# Mutations in a minibinder against a DUF402 domain-containing protein

The target is a DUF402 domain-containing protein from Micromonosporaceae: MNVEMRFTKWGGRRHWVYRLERLGEDEHGQWFGGRSGTVMRRGEDPPVVQPHDFVTLVPATGSWIAWFNAAGADTPIAVYIDVTTRPRVDDEAIHAVDLDLDVIRLWDGEVRVLDEDEFADHQVLYGYPPEVIEQARATTDELVTRLTAGVQPFETAARQRLAGFATG

The starting design is an 87-residue minibinder: EPTYLGIERLEREDGQYYRIEIDDERVLMLVFDEQDDLVALVLGERAGRGYASTVLARAPVPRERFDEVEEEALALADAVADALAAE

In silico complex, binder last:
Amino acid sequence: MNVEMRFTKWGGRRHWVYRLERLGEDEHGQWFGGRSGTVMRRGEDPPVVQPHDFVTLVPATGSWIAWFNAAGADTPIAVYIDVTTRPRVDDEAIHAVDLDLDVIRLWDGEVRVLDEDEFADHQVLYGYPPEVIEQARATTDELVTRLTAGVQPFETAARQRLAGFATG
Amino acid sequence: EPTYLGIERLEREDGQYYRIEIDDERVLMLVFDEQDDLVALVLGERAGRGYASTVLARAPVPRERFDEVEEEALALADAVADALAAE
């Protein structure tokens, strides 16, 4: 069953939209998959086509959405996590406001935080409330700790979903 | 003479604007619409681990008055910085 990922920026501004397949739910949250060829759209921007399979986790708790690339993907990034408002999933879509900050883990295990400059600018341009800023930073700090420590769901849980998706 | 530390033109997926670093506590954003009209001035002031945002003005500034946008942005930055310093 297909569902639409609907990211926005603060204030309902357009961001990335693309289609996913539901893969099931476990104690970590709800899992979704995207096939090589998934088309990502954002307003009038040229579409972006994903060249590899991936799996997405919408966590049971927490304000983030994780993207796990299949092994052998032509990218240095193994795990890409968007820091967001609390995601909401309904029958048709996944809804989340992207708060600019991203936490990534490379295939060699290195963890990085991306787009801190964009986050700072959007605090001014979009007028993020203080509590949103504080929550986004706290989420980022927690994700860095968890990715660096190599804890679930960022390890075997994600690999199992990717492996199951690749065969089905 | 300039009363700010730096100025940067930013082209991002959400639009184009100028970021003017007034001092180490304050930044001014000049926001442009799809017609390249200046439509907002937004002041950011450091507050804890982030910025508090204040919209200083909302109105299109006619393009004819900003025919050399970079030079006009510098002049506007100076005028706003002077006004803020006089408080």
């Amino acid at each position: 069953m297909n569902v639409e990922m609907r990211f926005t920026k603060w204030g309902g501004r357009r961001h990335w939209v693309y289609r996913l397949e539901r893969l099931g739910e476990d104690e970590h949250g709800q899992w979704f998959g995207g096939r090589s060829g998934t088309v990502m759209r954002r307003g009038e921007d040229p579409p972006v086509v994903q060249p590899h399979d991936f799996v997405t986790l919408v966590p049971a708790t927490g304000s983030w959405i994780a993207w796990f690339n299949a092994a052998g993907a032509d990218t240095p990034i193994a795990v890409y996590i968007d820091v967001t408002t609390r995601p909401r999933v309904d029958d048709e879509a996944i809804h989340a406001v992207d708060l600019d900050l991203d936490v990534i883990r490379l295939w060699d295990g290195e963890v990085r935080v991306l787009d801190e400059d964009e986050f700072a600018d959007h605090q001014v341009l979009y007028g993020y409330p203080p509590e949103v800023i504080e929550q986004a930073r706290a989420t980022t700090d927690e994700l860095v700790t968890r990715l660096t420590a190599g804890v679930q769901p960022f390890e075997t849980a994600a690999r199992q979903r990717l492996a199951g998706f690749a065969t089905g | 003479e300039p009363t700010y530390l730096g100025i940067e033109r930013l082209e991002r997926e959400d639009g184009q604007y100028y970021r003017i670093e007034i001092d180490d506590e304050r930044v001014l954003m000049l926001v442009f619409d799809e017609q390249d009209d200046l439509v907002a001035l937004v002041l950011g002031e450091r507050a804890g681990r982030g910025y508090a945002s204040t919209v200083l003005a909302r109105a299109p500034v006619p393009r004819e008055r900003f025919d050399e946008v970079e030079e006009e942005a510098l002049a506007l930055a100076d005028a706003v910085a002077d006004a803020l310093a006089a408080e």

The site centres on a target helix bearing Asp121, Gln123, Val124, Leu125 and Tyr126, flanked by charged residues that include Arg42 and Arg137. The binder lays its strands against this helix, and its loops reach the edges. All structures and binding effects described here come from structure prediction, and none from experiment.

Each candidate is built from and compared with the working design, the best sequence up to that point.

## p.Met29Asn and p.Ser53Asn

Combining p.Met29Asn and p.Ser53Asn is predicted to weaken binding greatly. In the starting design, Met29 packs against target Asp121, Val124 and Leu125, while Ser53 hydrogen-bonds to the backbone of Val124. The candidate has no reliable bound arrangement. Losing methionine's nonpolar surface is a plausible cause, but this pair cannot separate the two effects.

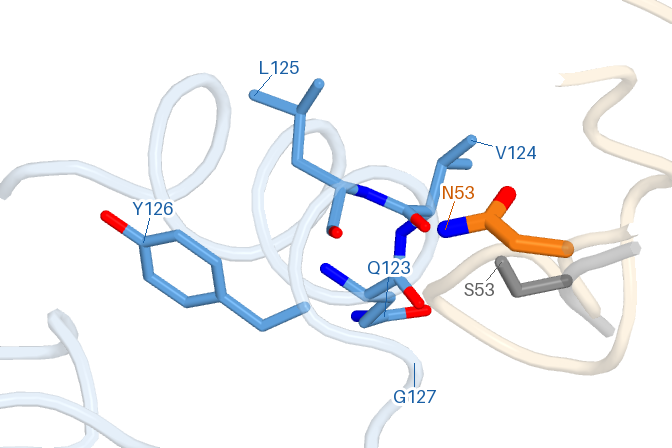
The p.Ser53Asn mutation is overlaid on the starting pose, with the old side chain gray, the new one orange and target Gln123 to Gly127 blue. In every panel, a dashed line is a polar contact in that particular model; the text goes by what most predictions agree on, which may be fewer bonds.

## p.Ser53Ile

With p.Ser53Ile, predicted affinity falls sharply. Isoleucine lacks the hydroxyl that bonds to the backbone of target Val124, and its β-branched side chain may crowd the helix. The binder can no longer be placed with confidence.

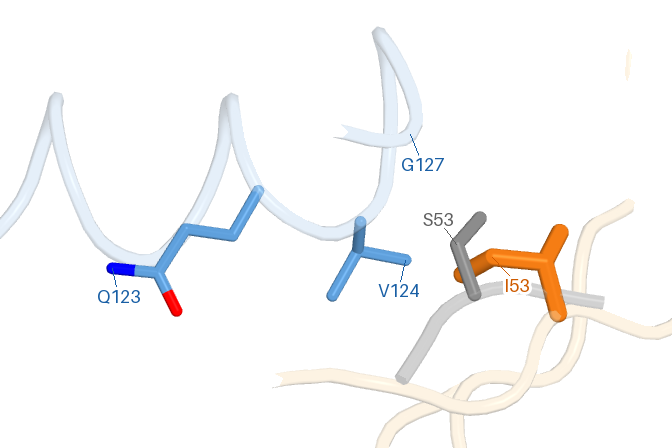
The p.Ser53Ile mutation is overlaid on the starting pose beside target Gln123, Val124 and Gly127.

## p.Met29Lys and p.Gly44Met

The pair p.Met29Lys and p.Gly44Met is strongly disfavored by the calculation. Lysine brings a charge to where methionine covers target Val124 and Leu125, and binder position 44 gains bulk where glycine only grazes Val124. Either could explain why no dependable complex emerges.

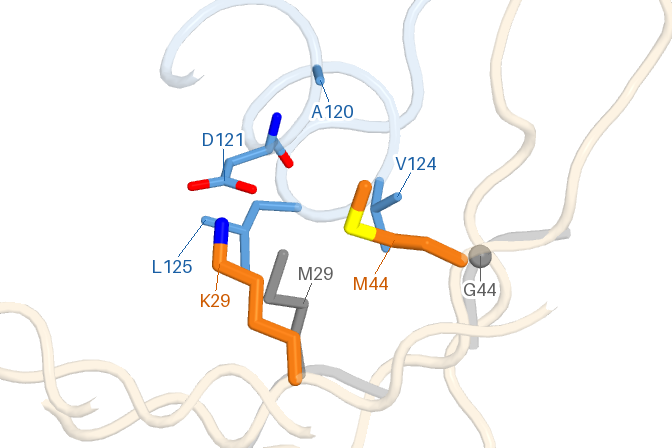
Mutations p.Met29Lys and p.Gly44Met are superimposed on the starting pose near target Asp121, Val124 and Leu125.

## p.Tyr51Gly

Computed binding goes down steeply with p.Tyr51Gly. Binder Tyr51 rests on target Ala120 and Val124 and makes a backbone hydrogen bond to Gln123. Glycine removes the ring and probably loosens the strand, and the binding mode becomes uncertain.

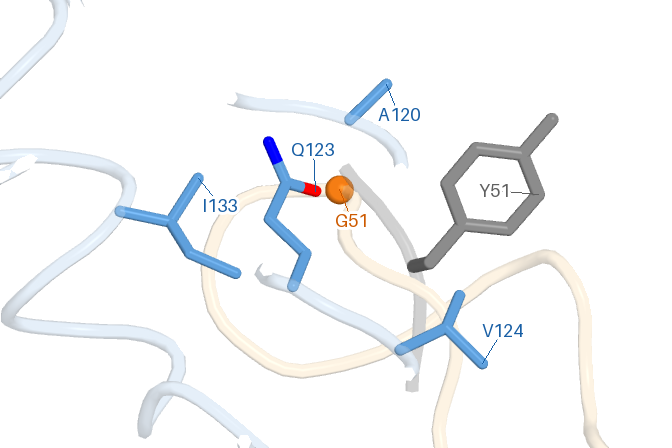
The p.Tyr51Gly mutation is mapped onto the starting pose near target Ala120, Gln123 and Val124.

## p.Ser53Val

The p.Ser53Val mutation is expected to reduce affinity greatly. Like isoleucine, valine cannot replace serine's hydrogen bond to target Val124, and it yields no trustworthy pose. Because valine is the smaller of the two, lost polarity or β-branching seems a likelier cause than size alone.

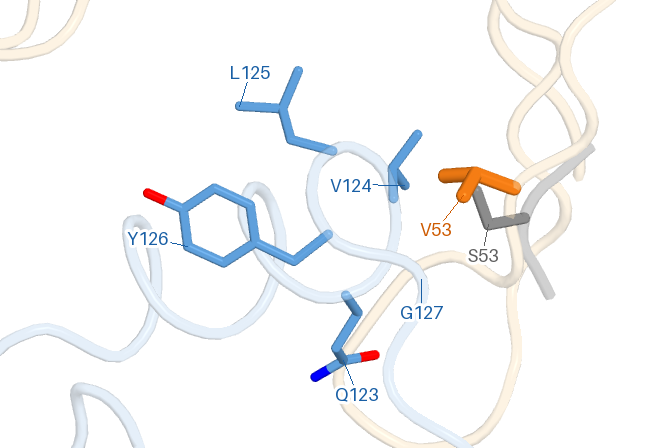
The p.Ser53Val mutation is overlaid on the starting pose beside target Gln123 to Gly127.

## p.Arg49Trp

Predicted affinity falls with p.Arg49Trp. Arg49, in a binder loop, forms a salt bridge with target Asp141. It also packs against target Arg137 and makes a backbone hydrogen bond to it, despite their like charges. Tryptophan instead lies against target Pro130, Ile133 and Glu134, packing that apparently does not repay the exchange.

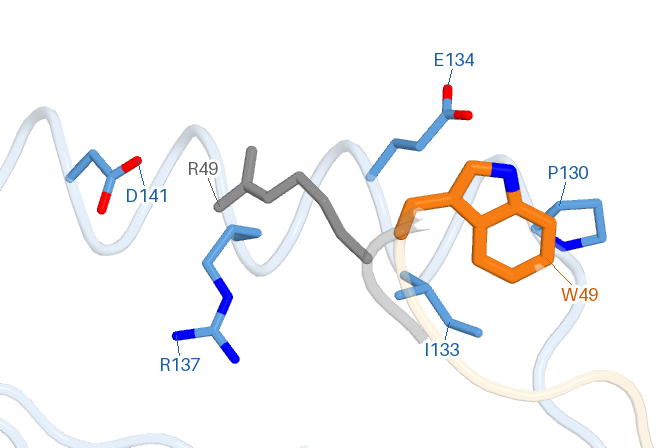
The p.Arg49Trp mutation is shown with target Pro130, Ile133, Glu134, Arg137 and Asp141.

## p.Gly50Pro

The calculation heavily disfavors p.Gly50Pro. Binder Gly50 makes only slight contact with target Gln123 and Ile133, yet its replacement leaves the complex poorly defined. Proline restricts the backbone and lacks an amide hydrogen, so it may distort the strand carrying binder Tyr51 and Ser53.

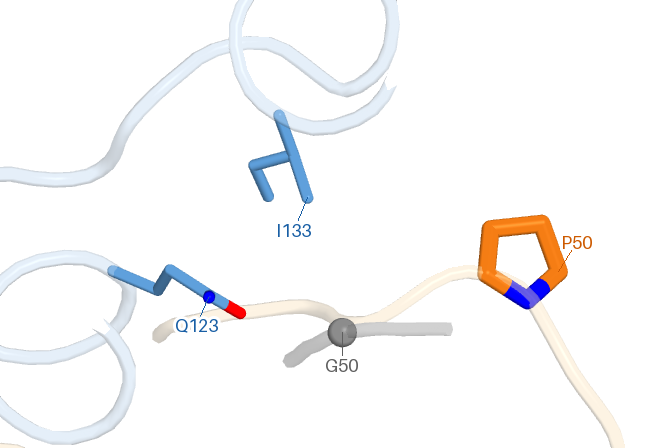
The p.Gly50Pro mutation is superimposed on the starting pose near target Gln123 and Ile133.

## p.Val27Trp and p.Val42Ile

Together, p.Val27Trp and p.Val42Ile are predicted to weaken binding severely. Both binder valines sit on strands near target Val124, which Val42 packs against and Val27 merely brushes. Larger side chains may overfill this space, but without a reliable pose or separate mutations, the cause stays open.

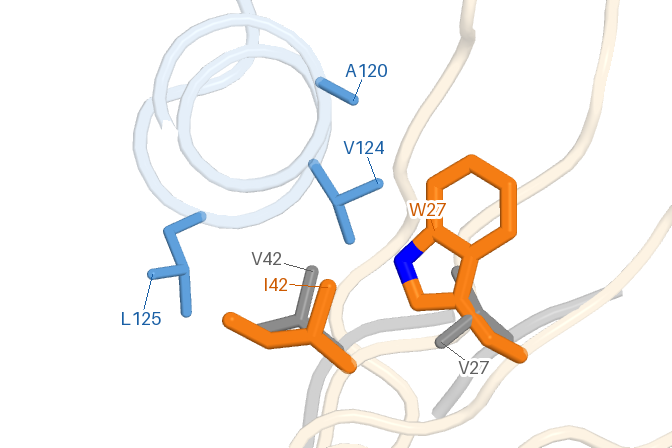
Mutations p.Val27Trp and p.Val42Ile are overlaid on the starting pose near target Ala120, Val124 and Leu125.

## p.Leu43Ile and p.Tyr51Glu

With p.Leu43Ile and p.Tyr51Glu, computed binding goes down sharply. Binder Leu43 hardly meets target Val124, whereas Tyr51 packs against it. Losing the ring would fit both the uncertain pose and the p.Tyr51Gly result, although p.Leu43Ile may contribute. The starting sequence remains the working design.

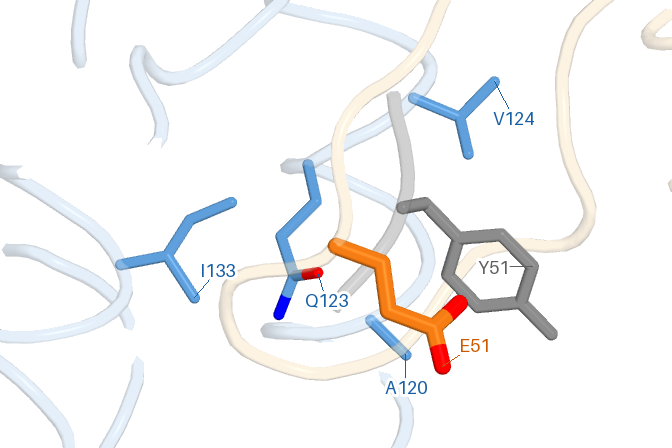
The p.Tyr51Glu mutation is mapped onto the starting pose near target Ala120, Gln123 and Val124.

## p.Arg12Asp

Predicted affinity rises with p.Arg12Asp. This position on the binder's first strand trades a salt bridge with target Asp121 for a hydrogen bond to target Tyr126. Binder Arg19 also pairs with Asp121, which may make the lost bridge dispensable. The mutation enters the working design.

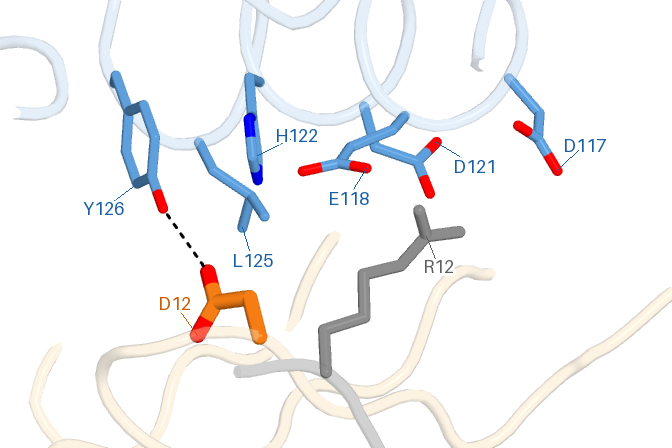
The p.Arg12Asp mutation is shown with target residues including Glu118, Asp121, His122 and Tyr126.

## p.Leu38Val and p.Arg49Phe

Combining p.Leu38Val and p.Arg49Phe is predicted to strengthen binding greatly. Binder strand position 38 has no persistent target contact before or after. Phe49 has none either, so arginine's bridge to target Asp141 disappears along with its likely repulsion from Arg137.

Elsewhere, binder Asp33 and Asp36 gain salt bridges with target Arg13, and binder Gln35 hydrogen-bonds to the backbone of target Arg14. Binder Glu13 loses its bridge to target Arg42. The binder may settle differently, but contacts at the mutated positions do not explain the gain, and neither mutation can be credited alone. Both are carried forward.

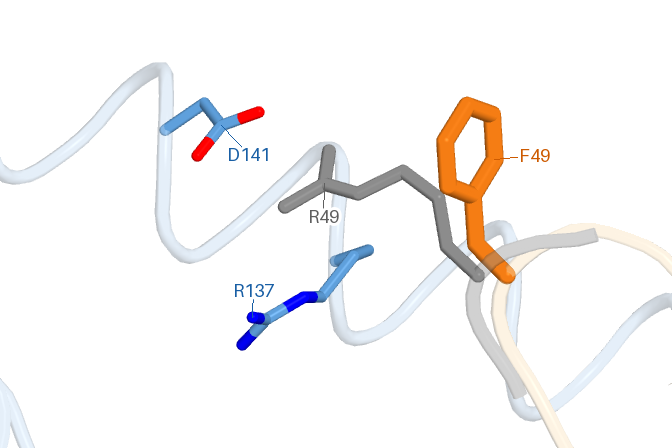
The p.Arg49Phe mutation is shown with target Arg137 and Asp141.

## p.Asp33Glu

Computed binding is essentially unchanged by p.Asp33Glu. The longer acid keeps this strand position's salt bridge with target Arg13, while binder Asp36 loses its own. Either acid appears to serve, and the working design keeps Asp33.

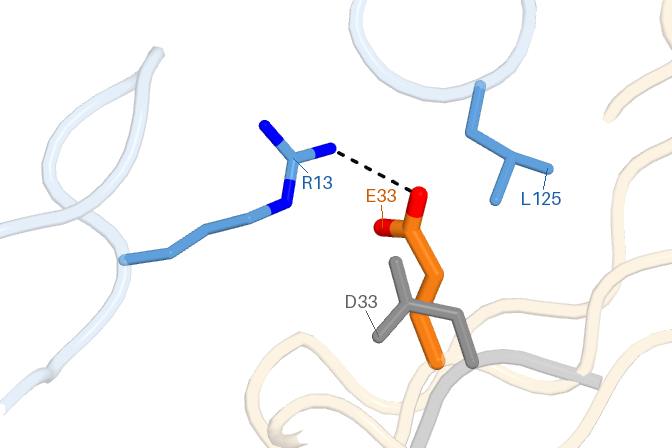
The p.Asp33Glu mutation appears beside target Arg13 and Leu125.

## p.Glu13Asp

With p.Glu13Asp, predicted affinity stays about level. In the working design, loop residue Glu13 pairs with target Lys9 but lies near the like-charged target Glu118. Aspartate instead packs and forms a salt bridge with target Arg42, adding a backbone hydrogen bond to target Arg14. The two arrangements seem comparable, and Glu13 stays.

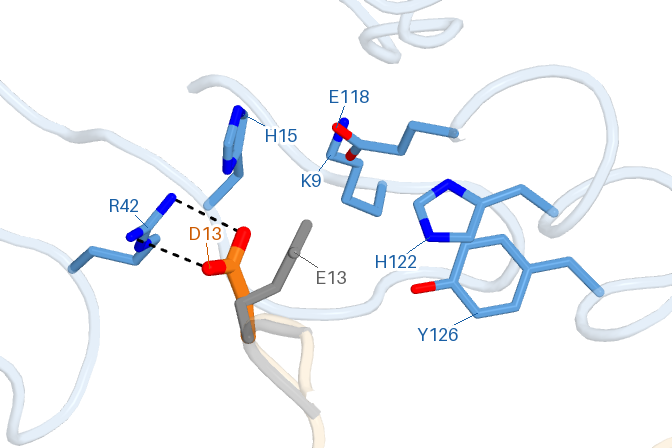
The p.Glu13Asp mutation is shown with target residues including Lys9, Arg42 and Glu118.

## p.Val31Trp

The p.Val31Trp mutation is expected to enhance affinity. Valine at this strand position packs only against target Leu125, whereas tryptophan also reaches target Arg13 and Tyr126. The broad indole ring probably buries enough surface to outweigh a lost hydrogen bond between binder Asp14 and target Tyr126. Trp31 joins the working design.

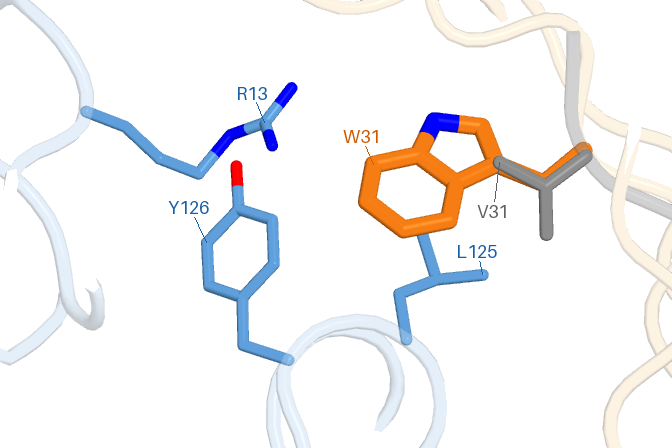
The p.Val31Trp mutation appears beside target Arg13, Leu125 and Tyr126.

## p.Phe49Met

The calculation shows no clear preference for or against p.Phe49Met. Binder Phe49 now skims target Ile133 and Arg137, while methionine packs against Glu134 and Arg137. Closer packing by this loop apparently adds little, and Phe49 is retained.

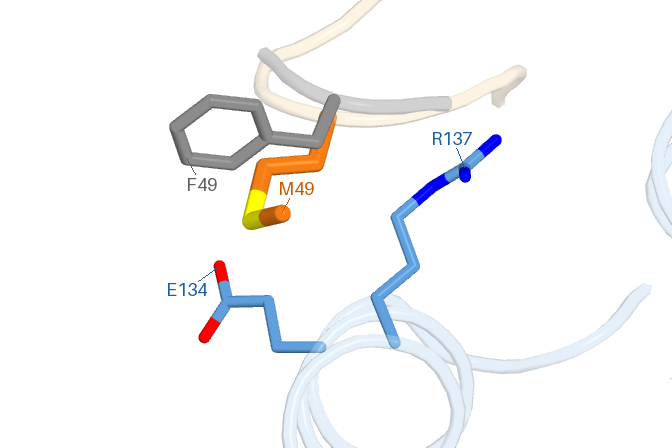
The p.Phe49Met mutation is shown with target Glu134 and Arg137.

## p.Ser53Asn

On its own, p.Ser53Asn leaves predicted affinity about the same. Asparagine preserves the packing against target Val124 and the hydrogen bond to its backbone, and also touches target Gly127. This points to p.Met29Asn as the liability in the first candidate, although the working design has since changed and may be more tolerant. Ser53 stays.

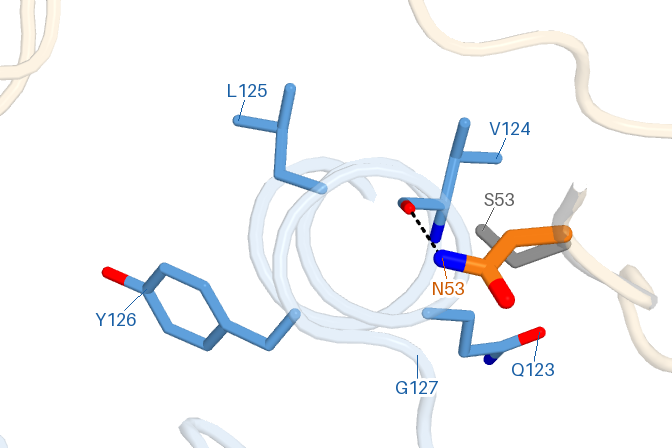
The p.Ser53Asn mutation appears beside target Gln123 to Gly127.

## The design with p.Arg12Asp, p.Val31Trp, p.Leu38Val and p.Arg49Phe

The best design overall carries these four mutations: EPTYLGIERLEDEDGQYYRIEIDDERVLMLWFDEQDDVVALVLGERAGFGYASTVLARAPVPRERFDEVEEEALALADAVADALAAE

Its predicted binding is far stronger than that of the starting design, and its interface is modelled with confidence.

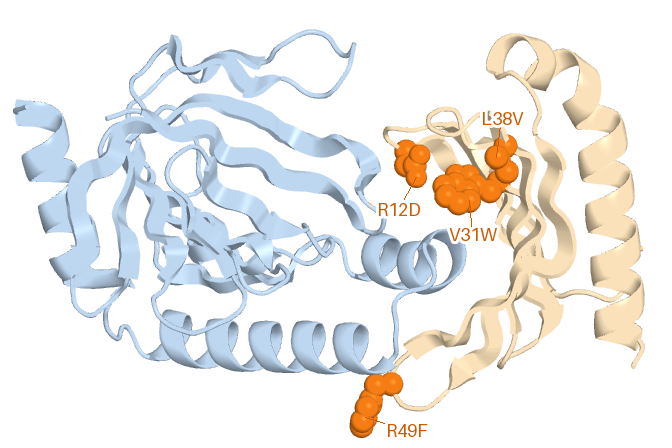
The final complex shows the target in pale blue, the binder in pale orange and the side chains at mutated positions 12, 31, 38 and 49 as orange spheres.

## What the target wants from a binder

The predictions favor a close, largely nonpolar fit over target Val124 and Leu125, supplied by binder Tyr17, Met29, Val42 and Tyr51. A large aromatic residue at position 31 extends this surface to target Arg13 and Tyr126. Position 53 suits a small hydrogen-bond donor for the Val124 backbone: serine or, at least in the final design, asparagine.

Around this core, the favored design matches charges. Binder Arg19 pairs with target Asp121, while acids at binder positions 14, 33 and 36, together with Gln35, engage the target's Arg13 and Arg14 loop. Aspartate is preferred to arginine at binder position 12. At position 49, phenylalanine and methionine do similarly well alongside Val38, whereas tryptophan is disfavored in the starting design.

The calculations argue against β-branched nonpolar residues at binder position 53, proline at 50 and loss of the ring at 51. Polar or charged residues at 29 and added bulk at 27, 42 or 44 also look unfavorable, though that evidence comes only from paired mutations.